Client: The target is a heavy metal-associated domain protein from Leptospira, possibly just one domain of it. Its sequence is: MYKIKLSGMTCDHCVKTVTRTIQSFDPTSKPSVDLSSQTAHFETAKDITTLSSKLEEEGYPVLSINKE

My starting binder is an antibody Fv: VH: QVQLVQSGAEVKKPGASVKVSCKASGYTFTSYQIHWVRQAPGQGLEWMGTINPESGKTNYAQKFQGRVSMTRDTSTSTVYMELSSLRYEDTAVYYCARYGWIYDESDGTWYFRDFNYWGQGTLVTVSS VL: QSVLTQPASVSGSPGQSITISCTGTSSDIGGYDYVSWYQQHPGKAPKLMIYEVSKRPSGVSSRFSGSKSGNTASLTISGLQAEDEADYYCFSLGYKNRRVFGGGTKLTVL

Predicted structure:
């Protein structure tokens, strides 16, 4: 289970875009994205740094990564 | 042991193009974007753009749109920045750079550190 | 072309504290916590001194600290030393993934 902090989410549309990006990266991830805390929770066995690059491409740079 | 090693200095005439290489080692090349930053003599730093080495997708600063092209070769772990229609004002040191990650034991978190890895710089001189 | 505003130069004596300002807008400094500071000695690549407004990489002296208030970020260097004489740049990543450096500040240690 990963918790990541993002930058740049300002509305529910941003939440949907982040959710789809994580799902597209790993369809098994079951992401939960929270606008108020600027965080996403998900599971993946894939390379988390690759996801970070994809999120940055979409306008949502990753500030931190914690594995719970 | 992350290393970014750039190609050597170039002298070009106005109107020509230049292509600078940046060879990466010590990490998984496709996992990190490579950014390009330039610095004219006696001037400040100027962000030019970035490339995602996995996808090849680029994002360029508005100022360079239409003149800059960034590409990569995953087989050699190398990115390229090409700047066309060179002007005297394009005389600068060109840097490639990569973000860093650092682990903070106090909270068990990996933090994203901005441009923590830089190439040595490539001087491009535009003169007639 | 957007540029974050820094003073062109700042000076101080050894042992003193100085602060370098970096002023932007709500679309960068004010609205985002993605602010960093770079030190550059002549002929060298920039070195990251502060990231995420106030965080310091390992190996960077605790004499360097960062903060922000409103649209202005600040780098404070306490206990000035001769080797602190360099150029300093702020950097932001803000709205629509826009990346902007400040114009740079030359620090002179007298």
């Amino acid at each position: 289970m990963y918790k990541i902090k993002l930058s740049g989410m300002t509305c529910d549309h941003c939440v949907k875009t982040v959710t789809r990006t994580i799902q597209s990266f790993d369809p098994t991830s079951k992401p939960s994205v929270d606008l108020s805390s600027q965080t996403a929770h998900f599971e993946t066995a894939k390379d988390i740094t690759t996801l970070s690059s994809k999120l940055e491409e979409e306008g949502y740079p990753v500030l931190s990564i914690n594995k719970e | 042991q992350v290393q970014l090693v750039q190609s050597g200095a170039e002298v070009k005439k106005p109107g020509a193009s230049v292509k600078v290489s940046c060879k990466a080692s010590g990490y998984t090349f496709t996992s990190y974007q490579i950014h390009w930053v330039r610095q004219a003599p006696g001037q400040g730093l100027e962000w030019m753009g970035t490339i995602n080495p996995e996808s090849g997708k680029t994002n360029y600063a508005q100022k360079f749109q239409g003149r800059v092209s960034m590409t990569r070769d995953t087989s050699t772990s190398t990115v390229y920045m090409e700047l066309s229609s060179l002007r005297y004002e394009d005389t600068a040191v060109y840097y490639c750079a990569r973000y860093g990650w650092i682990y903070d034991e106090s909270d068990g978190t990996w933090y994203f550190r901005d441009f923590n890895y830089w190439g040595q710089g490539t001087l491009v001189t535009v003169s007639s | 072309q957007s540029v974050l505003t820094q003073p062109a130069s700042v000076s101080g004596s050894p042992g003193q504290s100085i602060t370098i300002s970096c002023t932007g807008t709500s679309s960068d400094i004010g609205g985002y916590d993605y602010v960093s500071w770079y030190q550059q000695h002549p002929g060298k690549a920039p070195k990251l001194m502060i990231y995420e407004v106030s965080k310091r990489p390992s190996g960077v002296s605790s004499r360097f600290s960062g903060s922000k208030s409103g649209n202005t970020a600040s780098l404070t260097i306490s206990g000035l030393q001769a080797e602190d004489e360099a150029d300093y740049y702020c950097f932001s990543l803000g709205y629509k993934n826009r990346r902007v450096f400040g114009g740079g500040t030359k620090l002179t240690v007298l």

What does the site look like?

Consultant: It spans a helix from target I48 to E57, a strand from L63 to K67, and nearby loops. The heavy chain's CDR-H3 pairs with the strand through its backbone, while CDR-H1 and CDR-H2 meet the helix. Numbering is sequential along each chain. Every structure and binding change here is a computational prediction, not an observation.

Client: Can you tell me whether heavy W101Y with heavy G108N improves affinity?

Consultant: Yes, predicted affinity improves, and this design becomes the parent for further mutations. Heavy W101 lies against target V62, S64 and I65, whereas tyrosine meets T49. Heavy 108 trades a backbone hydrogen bond to target N66 for backbone pairing with K67. Extended strand pairing may help, but neither mutation can be credited alone.

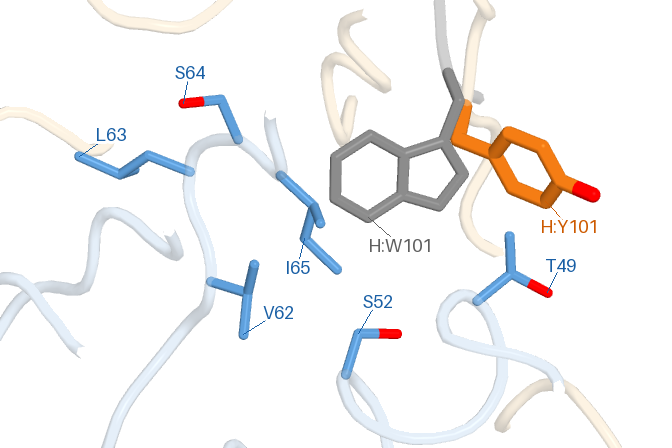
Heavy W101Y, with the old side chain gray, the new one orange, and target T49, S52 and V62 to I65 blue. Here and below, any dashes link polar atoms that lie close in one sampled model; only those that persist from model to model count as bonds in the text.

Client: What happens to binding with heavy N108E and light E52M?

Consultant: It is predicted to deteriorate, so the parent stays. Heavy 108 gives up its pairing with target K67 for a backbone hydrogen bond to N66, and light 52 loses contact with target L63. Either loss could matter.

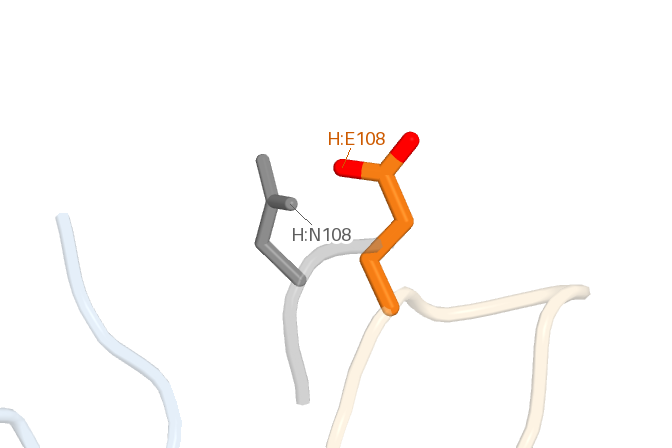
Heavy N108E, with the old binder laid onto the new pose.

Client: Is binding preserved, improved or reduced following heavy W110Y?

Consultant: Improved in the prediction, giving a new parent. Tyrosine lets go of target Y2 and I48 but still rests on T49 and I65, keeping the backbone pairing with I65. Heavy F112 gains contact with target L63, and light E52 forms a salt bridge with target K5. The smaller ring may fit better between helix and strand.

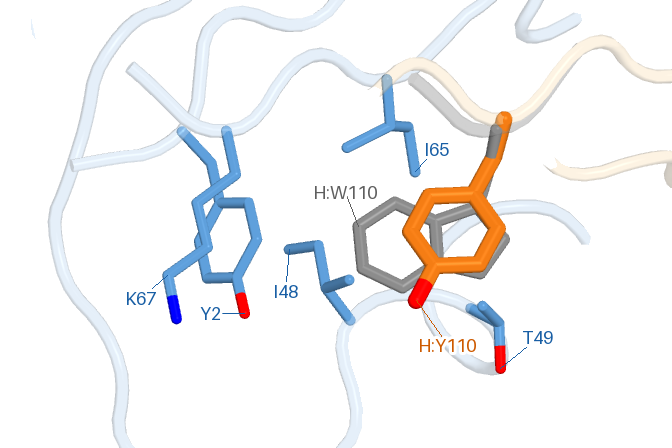
Heavy W110Y beside target Y2, I48, T49, I65 and K67.

Client: Does heavy Q33F with light D33N improve affinity?

Consultant: No, modelled affinity drops, and neither is kept. Heavy Q33 only grazes target S53 and E56, while phenylalanine settles against S53. Light 33 loses its backbone hydrogen bond to target S7, although the blame cannot be divided from this pair.

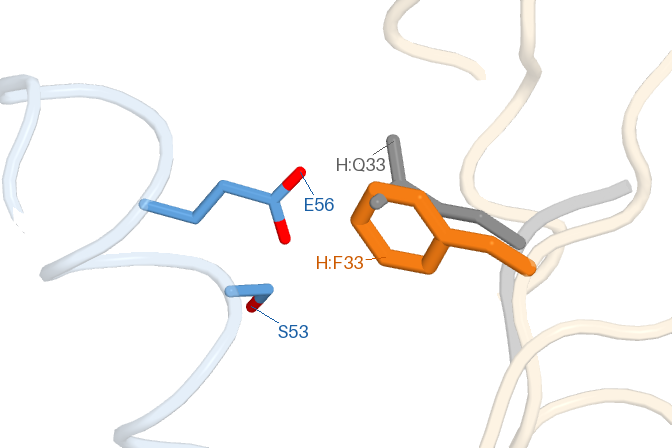
Heavy Q33F beside target S53 and E56.

Client: What happens when the binder carries heavy Q33F alone?

Consultant: Binding is expected to deteriorate, so the parent stands. The ring makes fuller contact than glutamine, meeting target S53, E56 and E57. However, heavy F112 loses its packing against target L63, and the light chain loses contacts with target S7 and G8. Gains on the helix may come at the expense of fit elsewhere.

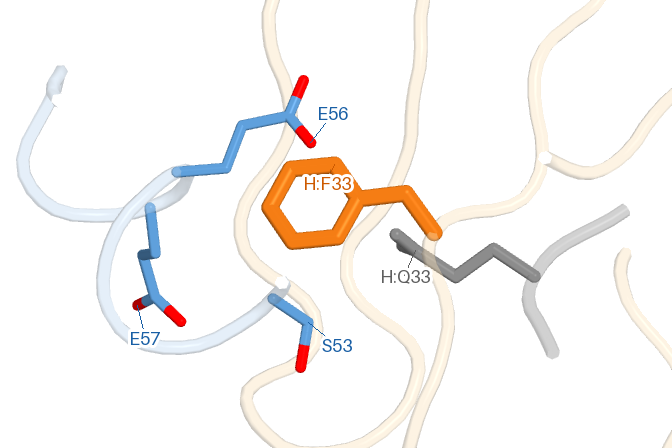
Heavy Q33F beside target S53, E56 and E57.

Client: Is binding preserved, improved or reduced with heavy Q33F and heavy D114I?

Consultant: Greatly improved, by prediction, and this becomes the parent. Heavy F33 rests on target S53 and E56, and heavy S31 and Y32 gain hydrogen bonds to the helix, though light contacts with target S7 and G8 go. Since Q33F alone fares worse, D114I makes the difference in this background. Yet neither residue at heavy 114 steadily touches the target, so direct contacts do not explain it. Removing the charge may alter how CDR-H3 sits.

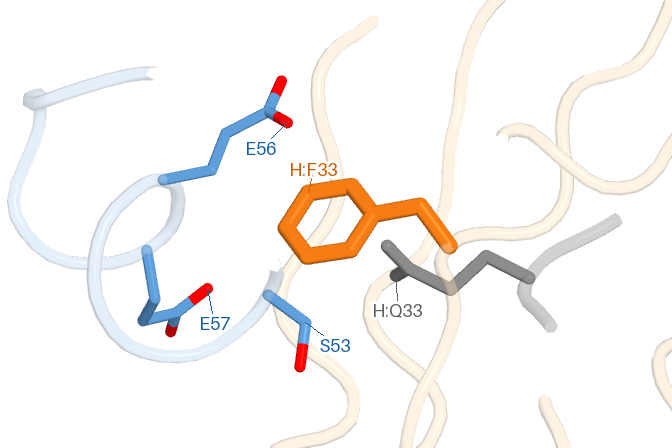
Heavy Q33F with target S53, E56 and E57.

Client: Do heavy Y99K and N108Y improve affinity?

Consultant: No, computed affinity drops, and both are discarded. Heavy 99 goes from brushing target E56 to forming a salt bridge with it. Heavy 108 keeps its backbone bonds, but heavy T109 loses packing against target N66. The new salt bridge may not repay the cost of stripping water from lysine.

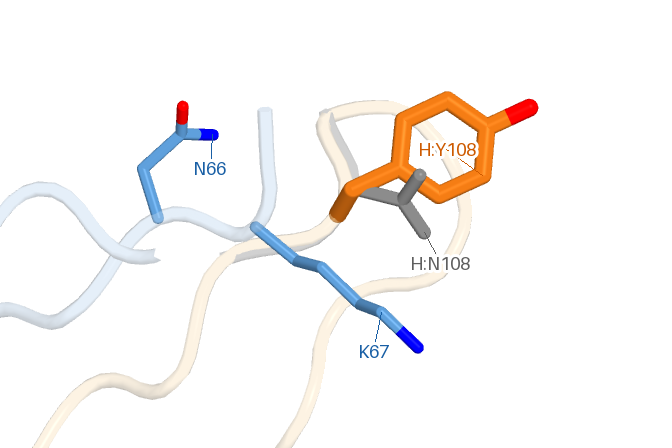
Heavy N108Y beside target N66 and K67.

Client: What happens to binding with heavy T30H?

Consultant: It is predicted to stay about level, and the parent is unchanged. Threonine and histidine both merely skim target S53, which suggests a peripheral position.

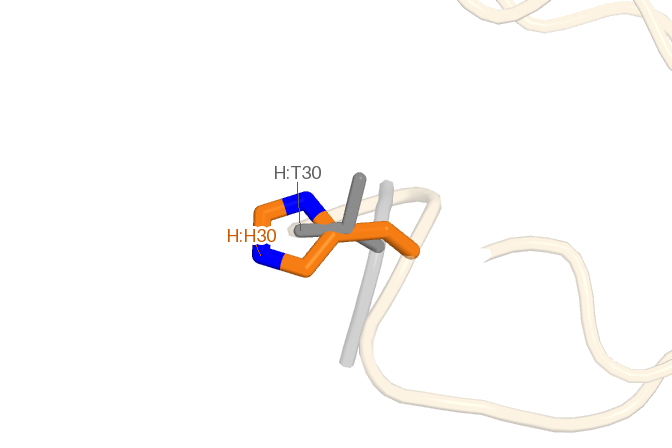
A close view of heavy T30H.

Client: Is binding preserved, improved or reduced following heavy F33L and Y110F?

Consultant: Reduced in the model, so neither carries forward. Leucine retains contact with target S53 and E56 and adds a backbone hydrogen bond to S53. Phenylalanine keeps tyrosine's contacts, but heavy F112 loses packing against target L63. The missing ring at heavy 33 or the missing hydroxyl at heavy 110 could be responsible.

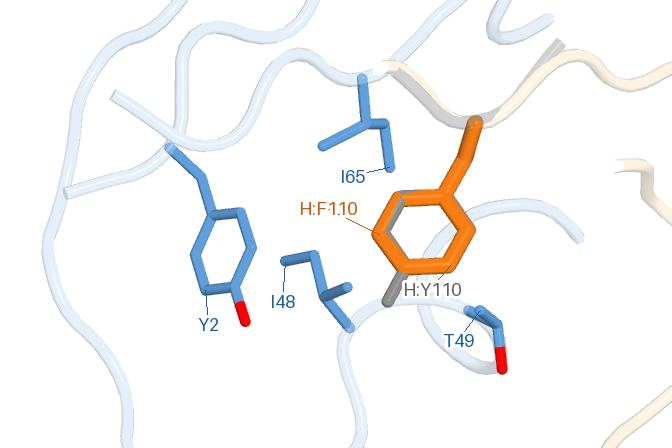
Heavy Y110F beside target Y2, I48, T49 and I65.

Client: Does light E52F improve affinity?

Consultant: No, predicted affinity is about steady, so the parent stays. Glutamate hardly reaches target L63 in this parent, and phenylalanine finds no lasting contact, so there seems little to lose or gain.

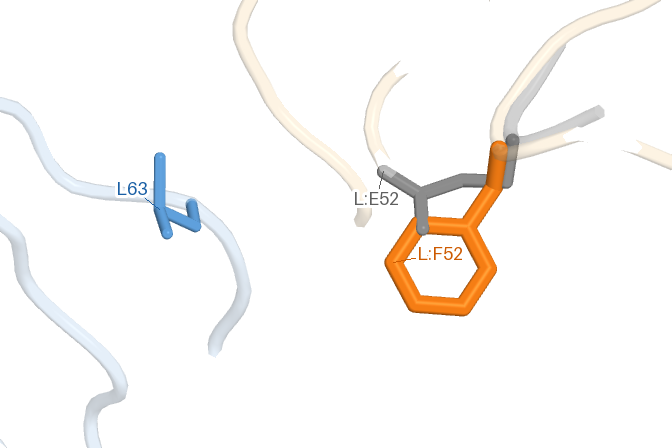
Light E52F near target L63.

Client: What happens with heavy F33H and Y111V?

Consultant: Binding is expected to deteriorate sharply, and the design is dropped. Histidine still lies against target S53 and E56. Heavy Y111 covers target S64, whereas valine only brushes L63. Lost strand contact and a more polar ring against the helix are both plausible causes.

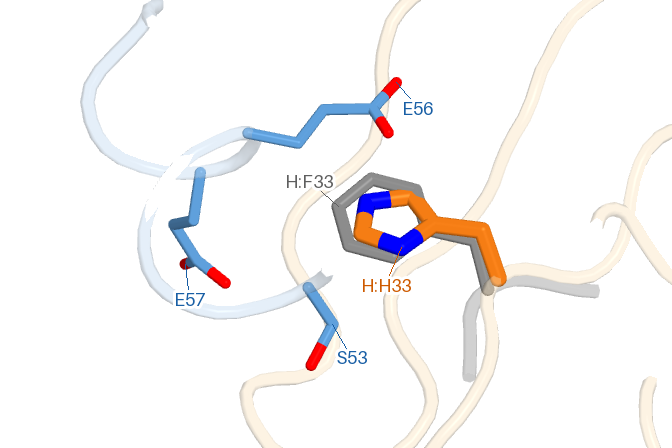
Heavy F33H beside target S53, E56 and E57.

Client: Is binding preserved, improved or reduced with heavy F33L and Y110W?

Consultant: Greatly reduced in the prediction, so the parent remains. Leucine makes the same contacts as before. Tryptophan additionally reaches target Y2 and K67, but heavy F112 and R113 both lose packing against target L63. This fares worse than F33L with Y110F, suggesting that bulk at heavy 110 unsettles its neighbours.

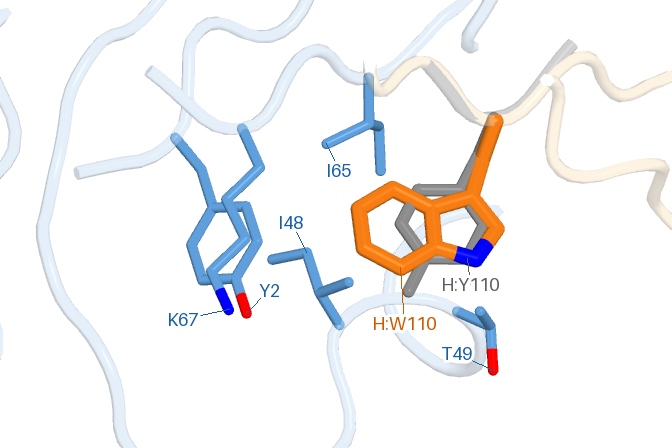
Heavy Y110W beside target Y2, I48, T49, I65 and K67.

Client: Can you tell me whether heavy F33R with Y110I improves affinity?

Consultant: No, modelled affinity drops steeply, and neither is kept. Arginine replaces the ring's packing with salt bridges to target E56 and E57. Isoleucine keeps the backbone pairing but loses tyrosine's packing against target I48, T49 and I65. Matching charges apparently cannot make up for losing both rings.

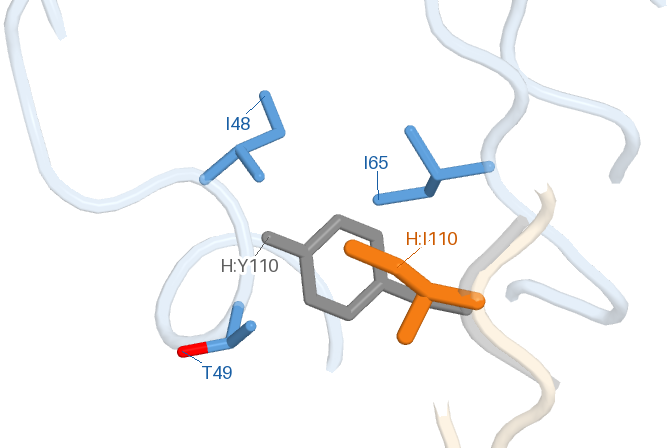
Heavy Y110I beside target I48, T49 and I65.

Client: What happens when the binder carries heavy Y32S and Y101S?

Consultant: Predicted binding deteriorates, so both tyrosines stay. Heavy Y32 hydrogen bonds to target T49, and heavy Y101 leans on it. Neither serine makes steady contact, probably being too short, and heavy S31 also loses its backbone bond to target S53.

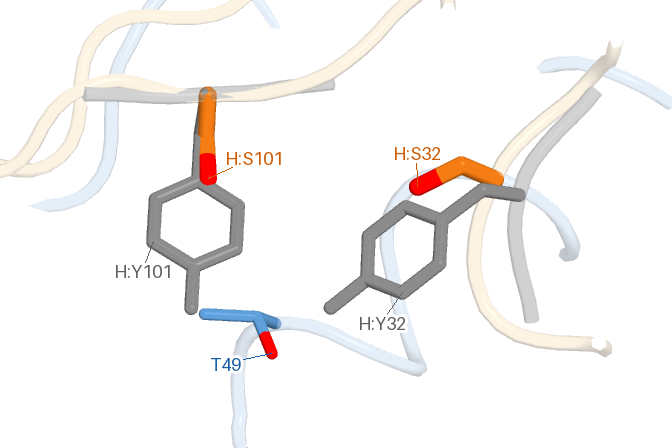
Heavy Y32S and Y101S near target T49.

Client: Is binding preserved, improved or reduced following heavy T109H?

Consultant: Greatly reduced, as computed, so threonine stays. Histidine touches target I65 and N66 but lacks threonine's hydrogen bond to N66. Heavy F112 also loses both its backbone pairing and its packing with target L63, suggesting that the larger side chain pries the strands apart.

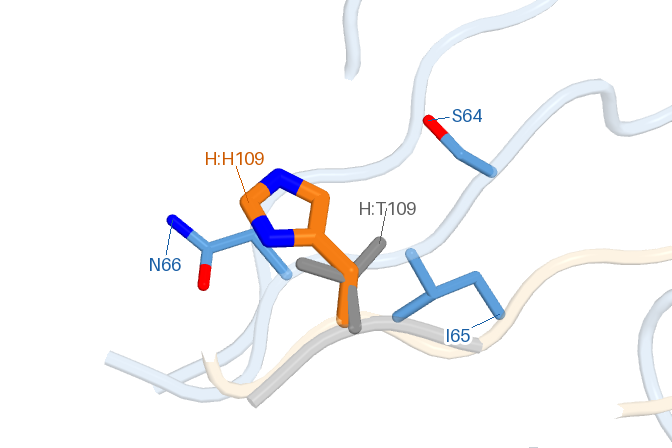
Heavy T109H beside target S64, I65 and N66.

Client: Does heavy F112I improve affinity?

Consultant: No, predicted affinity drops sharply, and the parent stands. Phenylalanine contacts target T49, S52, V62, L63 and I65, and pairs with the L63 backbone. Isoleucine retains only V62 and I65, while heavy T109 and Y111 lose packing along the strand. The ring likely anchors the loop between helix and strand.

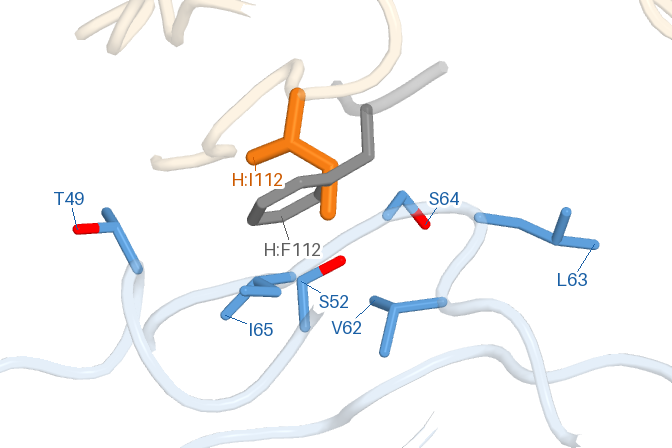
Heavy F112I beside target T49, S52 and V62 to I65.

Client: What happens to binding with heavy N108G and Y110W?

Consultant: It is expected to deteriorate greatly, so neither is adopted. Glycine loses the backbone pairing with target K67, and tryptophan loses contact with target I48. Heavy Y32, T109 and R113 shed contacts too. A more flexible loop and an oversized ring may both contribute.

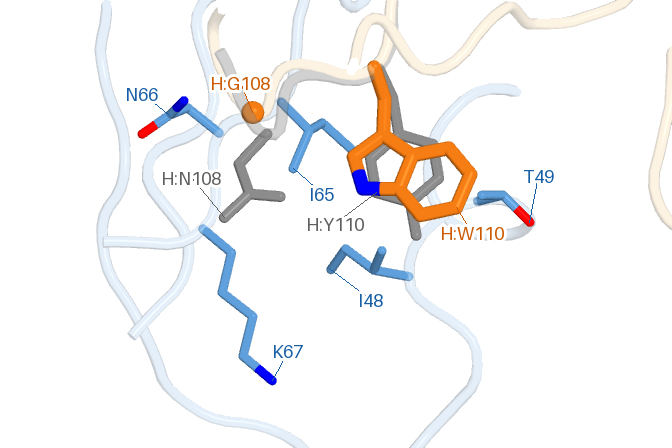
Heavy Y110W and N108G beside target I48, T49, I65, N66 and K67.

Client: Which design is best overall?

Consultant: The one carrying heavy Q33F, W101Y, G108N, W110Y and D114I, with the light chain unchanged. It is predicted to bind far better than the starting design, with a confidently modelled interface. Its sequence is: VH: QVQLVQSGAEVKKPGASVKVSCKASGYTFTSYFIHWVRQAPGQGLEWMGTINPESGKTNYAQKFQGRVSMTRDTSTSTVYMELSSLRYEDTAVYYCARYGYIYDESDNTYYFRIFNYWGQGTLVTVSS VL: QSVLTQPASVSGSPGQSITISCTGTSSDIGGYDYVSWYQQHPGKAPKLMIYEVSKRPSGVSSRFSGSKSGNTASLTISGLQAEDEADYYCFSLGYKNRRVFGGGTKLTVL

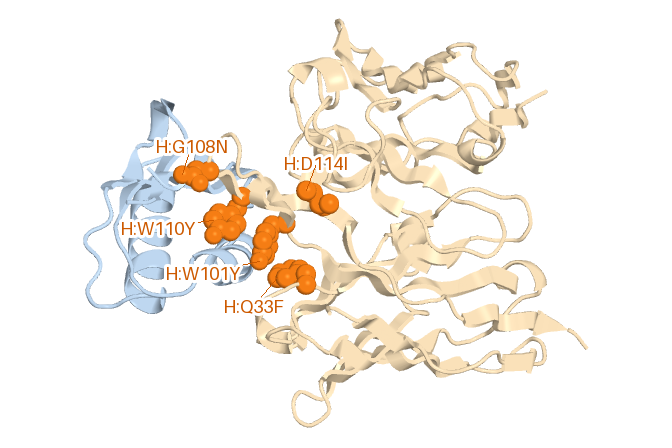
The whole final complex, with the target pale blue, the binder pale orange and side chains that differ from the start as orange spheres.

Client: What does this target want from a binder?

Consultant: The predictions favor a CDR-H3 whose backbone pairs with target L63, I65 and K67. Single mutations give the clearest preferences: phenylalanine at heavy 112 to bridge helix and strand, a small hydrogen-bonding threonine at heavy 109, and tyrosine over tryptophan at heavy 110. Paired mutations suggest, less certainly, keeping asparagine at heavy 108 and tyrosines at heavy 32, 101 and 111.

On the helix, they favor phenylalanine at heavy 33, but only in the company of isoleucine at heavy 114. Heavy E54 and light R99 form salt bridges with target K54 and E56 respectively, though no mutation tests their worth.

The predictions discourage adding bulk at heavy 109 or 110, shrinking the aromatic residues that touch the target, and trading rings for positive charges near target E56. Extra contacts appear to help little when they disturb the fit along the strand.